Student: The target is VapC, the tRNA(fMet)-specific endonuclease, perhaps just one domain of it. The binder is a nanobody, numbered straight along its chain.
Target: MKVVLDTYPLIVLLKNEPGAEDVQRILYKIERREIDGLISSLTLSEIFYILARYMNTEFAATVLKYIKINLDWASVSDEIAEKGGEFKFKYTKDKGLPLADAIIAATAFKEKATLISGEEHFKKIEEIKVKTPQEFLKV
Starting binder: QVQLQESGGGLVQAGGSLRLSCAASGSISSAAVMGWYRQAPGKQREFVAISNYFGTDYAGSVKGRFTISRDNAKNTVYLQMNSLEPEDTAVYYCNVRNRGVDYWGQGTQVTVSA

Computed backbone of the complex, before any changes:
Amino acid sequence: MKVVLDTYPLIVLLKNEPGAEDVQRILYKIERREIDGLISSLTLSEIFYILARYMNTEFAATVLKYIKINLDWASVSDEIAEKGGEFKFKYTKDKGLPLADAIIAATAFKEKATLISGEEHFKKIEEIKVKTPQEFLKV
Amino acid sequence: QVQLQESGGGLVQAGGSLRLSCAASGSISSAAVMGWYRQAPGKQREFVAISNYFGTDYAGSVKGRFTISRDNAKNTVYLQMNSLEPEDTAVYYCNVRNRGVDYWGQGTQVTVSA
Repeated sequence: MKVVLDTYPLIVLLKNEPGAEDVQRILYKIERREIDGLISSLTLSEIFYILARYMNTEFAATVLKYIKINLDWASVSDEIAEKGGEFKFKYTKDKGLPLADAIIAATAFKEKATLISGEEHFKKIEEIKVKTPQEFLKV
Repeated sequence: QVQLQESGGGLVQAGGSLRLSCAASGSISSAAVMGWYRQAPGKQREFVAISNYFGTDYAGSVKGRFTISRDNAKNTVYLQMNSLEPEDTAVYYCNVRNRGVDYWGQGTQVTVSA
């Protein structure tokens, strides 16, 4: 089974917000090779920015080092970028799908992966399977 | 190349304790994930404990009895095993994931007599 982790669940874990335990359990499953886990390369940028503001740049760099050593990521290929544009156009009509989120969804689509996210706008994208961390672990 | 050396196994009576050590030689990132697995005769290798940047996790059968810890300065991971039961009898393997590659030790035998 393959999953793509959205930036939001990772931030929940990193800031120790409610729901962090569920994200931690998914991360352990990926690290134990029970499931295949990916992030978008865009998520690297978002994590650095958010954590640098939350703590400092040294902390952000340390977390990115961990991620790059222990998790796989997908680059934004031409095909993923184009698919992200299609999703943004198709699903923006109800208050929008941010382009970064559209590209993350396109990554899940091209990888034939379940997208792990807590954000509702992903659930409207019919072409992908979307689960919250809690929903993914409930099986 | 990373090489792992486990030590600290042996024979112990039920209720006893052992501490396993796994020293890594070579260049390992302090961010590497380290863990312990075990294999009893005729069974598949099973997860025991894992340590990453954010914390630790345990198999349900050992939670509360076993403690994983790590000394990054020495590139060493430990497994403190308390309240040992005969069902804990197995070869214990150290694992390190470093830069996308899994490294395994040769294993150390733990035998728990009734």
How does the starting design sit?

Tutor: Mostly against target helices, with CDR2 at the centre. Binder F54 lies in a greasy patch made by target L13, L14, L27 and Y66. Beside it, Y53 touches T62 and Y66, while N52 contacts Y28, E31 and Y66. I50 rests on Y28, E31 and R32, and D57 forms a salt bridge with R32. In CDR1, A31 meets Y66 and V33 meets E31 and N70. In CDR3, R97 sits near the target's R33, a like charge. Keep in mind that the structures and the outcomes are all computed, not measured, so real binding may differ.

Student: Start with the double mutant F54R+N98P. F54 fills that greasy patch, and N98, in CDR3, only comes near target I69. What does F54R+N98P do to the strength of the complex?

Tutor: It weakens it, by prediction, so the starting design remains the incumbent. R54 keeps L27 and gains a hydrogen bond to Q24 and a salt bridge with E31, but loses L13, L14 and Y66. P98 is still only near I69. A likely reason is that a charged side chain suits a greasy patch poorly, though the two mutations aren't separated here.

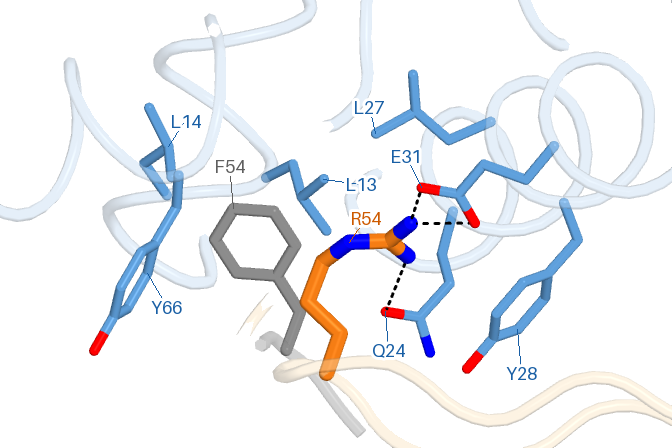
F54R in close-up, with the old side chain gray, the new one orange and target residues, including L13, L14, L27 and E31, in blue. Dashes in these pictures mark polar contacts in a single prediction; only those that persist from model to model count as bonds in the text.

Student: Next is N52S, in CDR2. N52 packs against Y28, E31 and Y66, and hydrogen-bonds to E31 and Y66. What would you expect if N52S were applied to the binder and then tested against the target?

Tutor: Expect stronger binding, probably; this mutant becomes the incumbent. S52 keeps only the hydrogen bond to E31. Around it, F54 now also touches Q24 and its backbone hydrogen-bonds to Y28, replacing a similar bond from T56. The side chain of Y37 reaches the backbone of R32. Perhaps the smaller residue lets its neighbours settle closer, while its hydroxyl still serves E31.

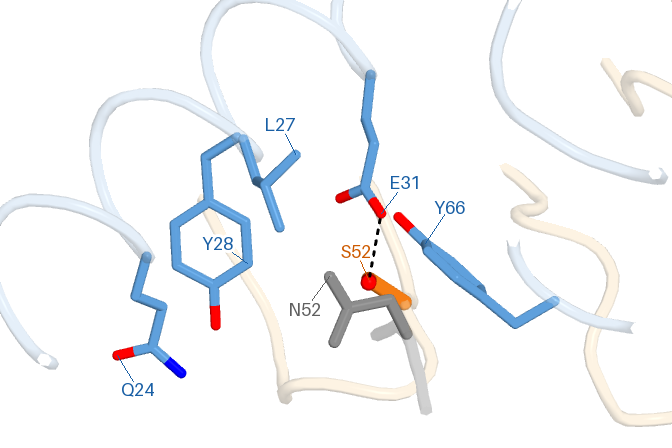
N52S in close-up, with target residues Y28, E31 and Y66 among those drawn.

Student: Now Y53F, on that new incumbent. Y53 packs against target Y66. What is the expected affinity change for the Y53F variant?

Tutor: None to speak of in the predictions, so the incumbent stays. F53 packs on Y66 just as Y53 did. The two side chains differ only by a hydroxyl, and that group made no hydrogen bond to the target, so the aromatic ring is probably what counts here.

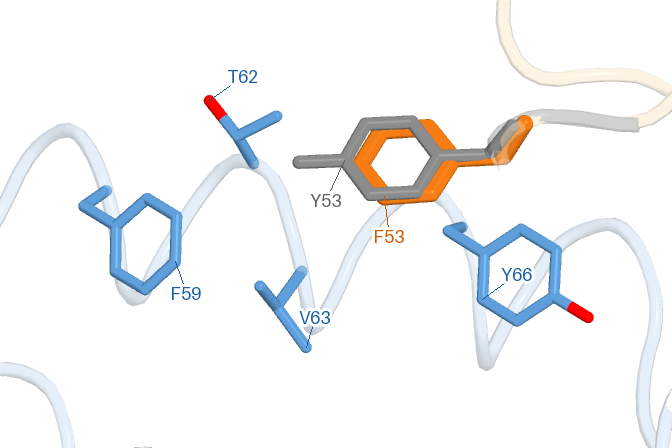
Y53F in close-up, with target residues F59, T62, V63 and Y66.

Student: Then G55T+D102L. G55, in CDR2, just comes near Y28. D102, in CDR3, forms a salt bridge with the target's R33. What does the pair do to the strength of the complex?

Tutor: It weakens it severely, by prediction, and the incumbent is kept. The mutant can't be placed on the target with any confidence, so there are no new contacts to read. Leucine can't replace the negative charge facing R33, which may be part of the trouble, but nothing here tells us how much G55T contributes.

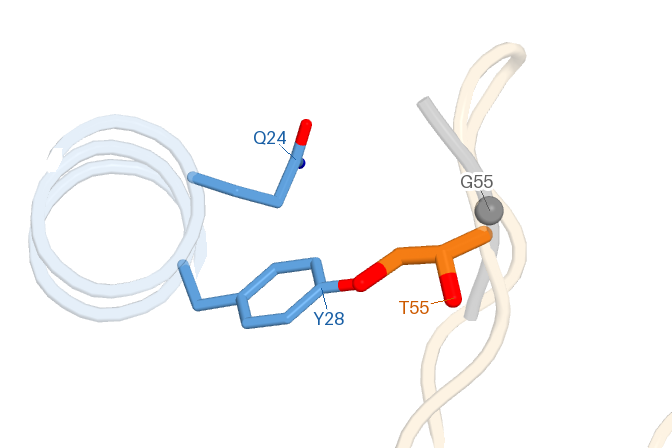
G55T in close-up, with target residues Q24 and Y28.

Student: What about A32S, in CDR1? A32 sits at the edge, close to I69 and N70 without really packing on them. What would you expect if A32S were applied to the binder and then tested against the target?

Tutor: Expect roughly unchanged binding; the incumbent stands. S32 is as peripheral as the alanine was. In CDR3, R99 now packs on W73 and the backbone of G100 hydrogen-bonds to D72, but these extras bring no predicted gain. A small residue swapped for another small one at the rim probably matters little.

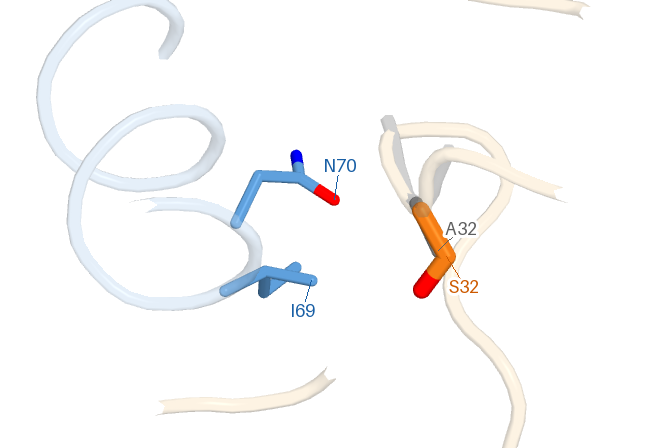
A32S in close-up, with target residues I69 and N70.

Student: Try A32S again, this time with R99Y. In the incumbent, R99 in CDR3 pairs backbone to backbone with I69, and its side chain has no listed contact. What is the expected affinity change for the A32S+R99Y variant?

Tutor: An increase, by prediction, and the double mutant becomes the incumbent. Y99 keeps the backbone pairing and adds packing on K68 and I69, while S32 stays peripheral. Since A32S alone changed nothing notable, the gain probably comes from R99Y. An aromatic ring can cover I69, and it avoids placing a positive charge near K68.

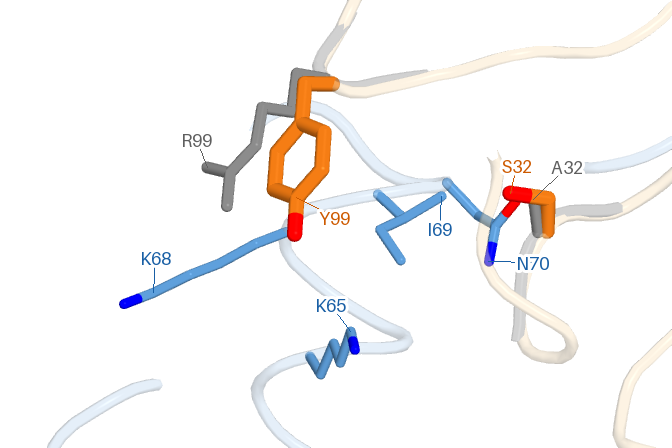
A32S and R99Y in close-up, with target residues K65, K68, I69 and N70.

Student: Next, A31L in CDR1. In this incumbent, A31 offers only a backbone hydrogen bond to N70. What does A31L do to the strength of the complex?

Tutor: It strengthens it, by prediction, so A31L is carried forward. L31 keeps the backbone bond and now packs on T62, K65 and Y66. N95, in CDR3, also gains a hydrogen bond to the target's R33. The simplest reading is that a larger greasy side chain covers surface the alanine was too short to reach.

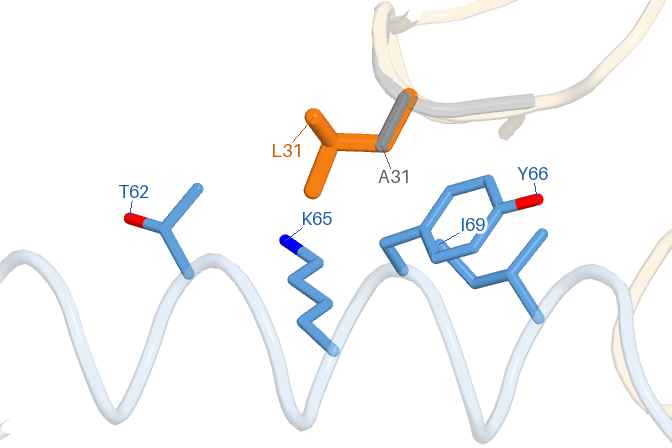
A31L in close-up, with target residues T62, K65, Y66 and I69.

Student: Now S32W+F54E. S32 is still peripheral, near I69 and N70. F54 packs on L13, L14, L27 and Y66, and its backbone hydrogen-bonds to Q24 and Y28. What would you expect if both were applied to the binder and then tested against the target?

Tutor: Expect much weaker binding, likely; the incumbent is unchanged. No trustworthy placement comes out, so the new contacts are unknown. A negative charge in the greasy patch is a plausible cause, but the bulky W32 could also be to blame, and the pair doesn't separate them.

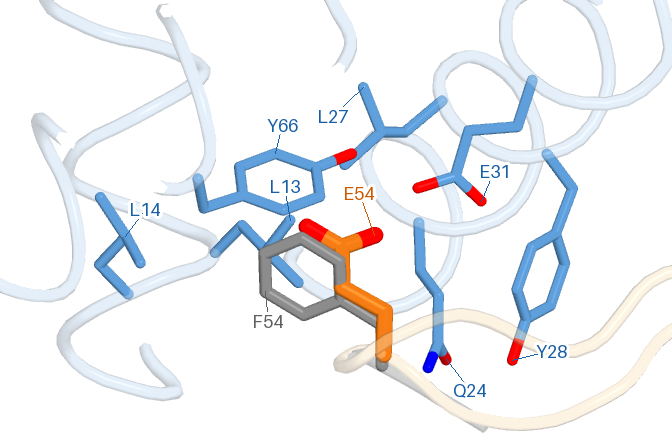
F54E laid onto the earlier design's pose, with target residues L13, L14, L27 and Y66 among those drawn.

Student: Then F54I alone, at that same central position. What is the expected affinity change for the F54I variant?

Tutor: None to speak of, by prediction, and the incumbent stays. I54 packs on L27, Y28 and E31 and keeps the backbone bond to Q24, but gives up L13, L14 and Y66. Y53 picks up T62, and the backbone of T56 bonds to Y28. Isoleucine is greasy too, which probably explains why it is tolerated.

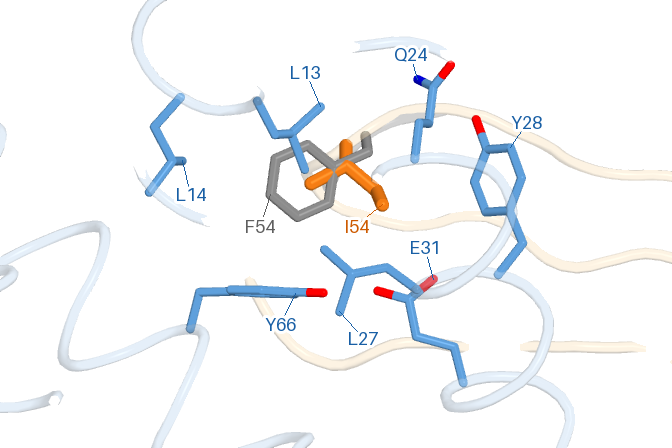
F54I in close-up, with target residues L13, L14, L27, Y28 and Y66 among those drawn.

Student: Back to CDR1 and CDR3 with V33I+N98D. V33 packs on E31 and N70 and has a backbone hydrogen bond to N70; N98 is merely near I69. What does V33I+N98D do to the strength of the complex?

Tutor: It weakens it, by prediction, so the incumbent holds. I33 keeps all of V33's contacts, and D98 is no closer to I69 than before. Elsewhere, N95 loses its hydrogen bond to the target's R33, and R97 now packs on that residue. That lost bond may contribute, but the contacts don't show which mutation does the harm.

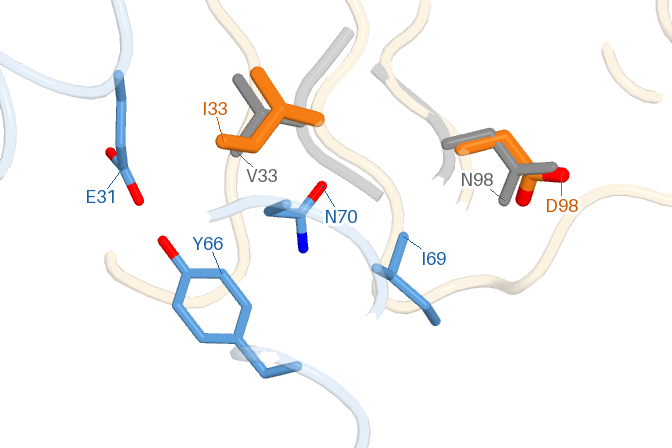
V33I and N98D in close-up, with target residues E31, Y66, I69 and N70.

Student: Next is S29I+R97L. S29, in CDR1, is at the fringe near K65 and I69. R97 packs on N70 and forms a salt bridge with D72, though it also sits near the like-charged R33 of the target. What would you expect if both were applied to the binder and then tested against the target?

Tutor: Expect far weaker binding, likely; the incumbent remains. The binder has no dependable placement left. R97L removes the positive charge that pairs with D72, a reasonable suspect, but S29I came along and can't be cleared.

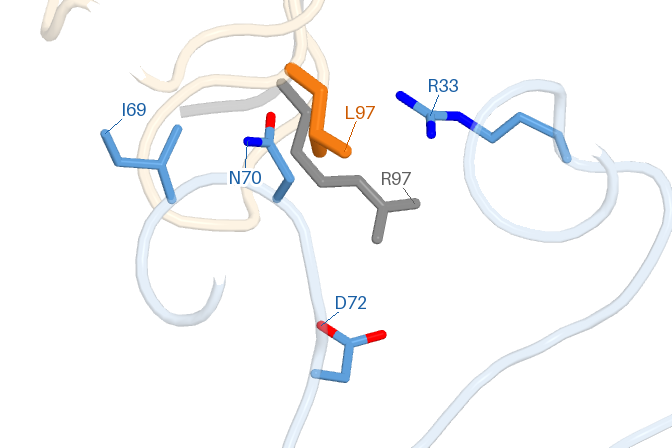
R97L laid onto the earlier design's pose, with target residues R33, I69, N70 and D72.

Student: Now D57M, in CDR2. D57 packs on Y28 and forms a salt bridge with R32. What is the expected affinity change for the D57M variant?

Tutor: A large decrease, by prediction, so the incumbent stays. Again the complex can't be placed with confidence. This is a single mutation, so the loss belongs to it: methionine has no charge to offer R32, and the missing salt bridge is the likely reason.

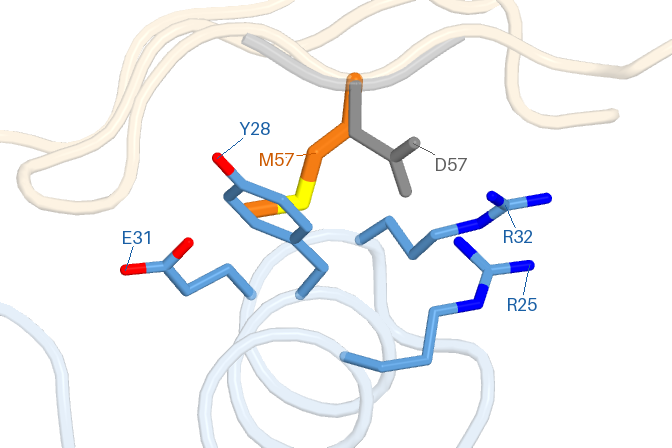
D57M laid onto the earlier design's pose, with target residues R25, Y28, E31 and R32.

Student: What about V33R+N98Q? V33 still touches E31 and N70, and N98 is near I69. What does V33R+N98Q do to the strength of the complex?

Tutor: It weakens it, by prediction, and the incumbent is kept. The new arginine packs on E31 and hydrogen-bonds to its backbone, and Q98 now packs on I69. But position 33 no longer packs on N70, L31 loses Y66, N95 loses the target's R33, and R97 loses N70. The long side chain may be disturbing its neighbours, though N98Q could share the blame.

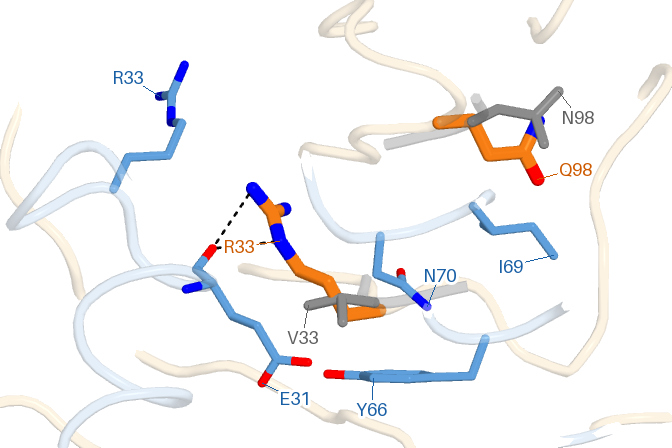
V33R and N98Q in close-up, with target residues E31, R33, Y66, I69 and N70.

Student: Then V33L alone, at the same place. What would you expect if V33L were applied to the binder and then tested against the target?

Tutor: Expect much weaker binding, likely; the incumbent stands. Oddly, L33 shows the same contacts as V33: packing on E31 and N70, plus the backbone bond to N70. So the contacts don't explain the drop. Perhaps the larger side chain fits poorly, but that is only a guess.

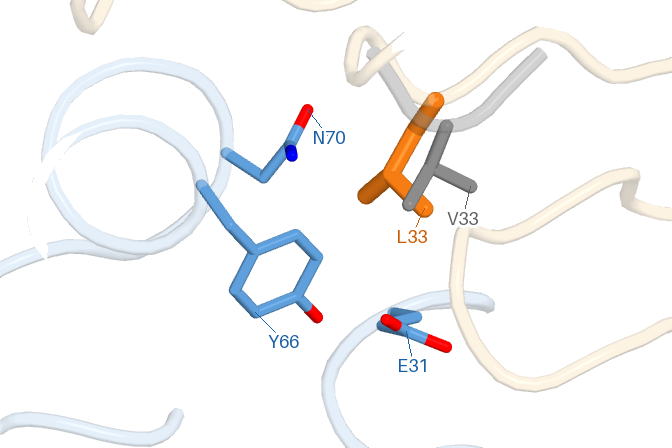
V33L in close-up, with target residues E31, Y66 and N70.

Student: And N95Y, in CDR3? N95 hydrogen-bonds to the target's R33. What is the expected affinity change for the N95Y variant?

Tutor: None to speak of, by prediction, so the incumbent is unchanged. Y95 trades the hydrogen bond for packing on R33. L31 reaches I69, G100 pairs with I69 backbone to backbone, and D102 packs on R33, while R97 is no longer close to R33. An aromatic ring can rest on an arginine, which may make up for the lost bond.

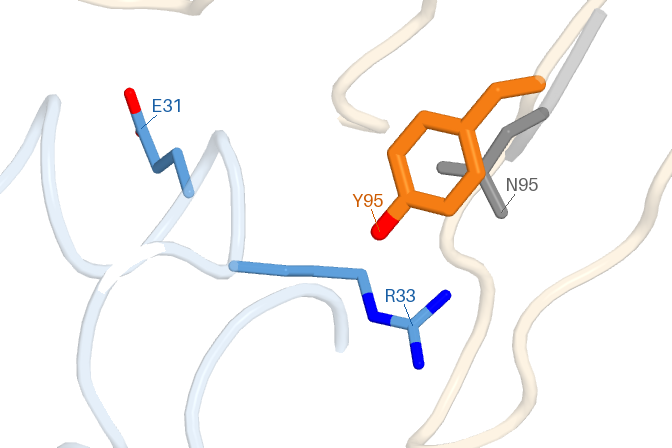
N95Y in close-up, with target residues E31 and R33.

Student: So which design comes out best overall?

Tutor: The incumbent that carries A31L, A32S, N52S and R99Y. It is predicted to be far better than the start, with a confidently modelled interface.
Final binder: QVQLQESGGGLVQAGGSLRLSCAASGSISSLSVMGWYRQAPGKQREFVAISSYFGTDYAGSVKGRFTISRDNAKNTVYLQMNSLEPEDTAVYYCNVRNYGVDYWGQGTQVTVSA

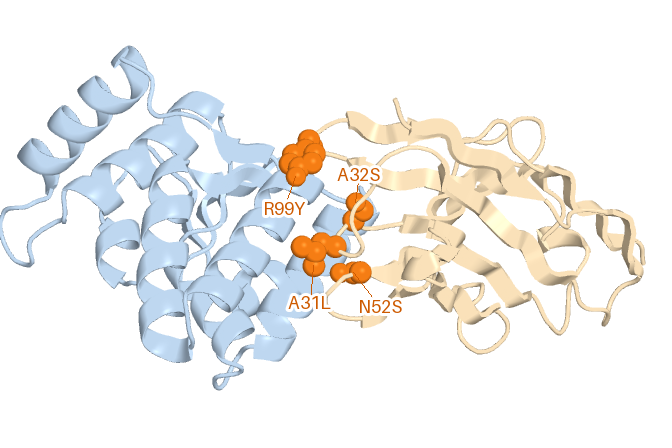
The whole final complex, with the target pale blue, the binder pale orange and the side chains that differ from the start as orange spheres.

Student: What does this target want from a binder, then?

Tutor: The predictions favor a greasy centre ringed by well-placed charges. Position 54 wants a hydrophobic side chain, phenylalanine or isoleucine, against L27 and its neighbours; both charged versions did worse, though each came with a second mutation. Position 53 wants an aromatic ring on Y66, and position 31 a leucine over T62, K65 and Y66. At 52, a small serine that bonds to E31 is favored over asparagine.

Student: And the charges?

Tutor: Keep D57 for R32; that is the clearest case. Keep R97 for D72 and D102 for the target's R33 as well, with less certainty, since each was lost only alongside another mutation. Tyrosine at 99 suits K68 and I69, while 95 accepts either asparagine or tyrosine beside R33.

Student: What should I avoid?

Tutor: Avoid charge in the greasy patch, and avoid replacing V33: leucine alone is predicted to be very harmful, and isoleucine and arginine did worse in pairs. Leave N98 alone until its changes are tested singly, because every one came with a partner. And don't judge by contacts alone: V33L kept them all and still fell far behind.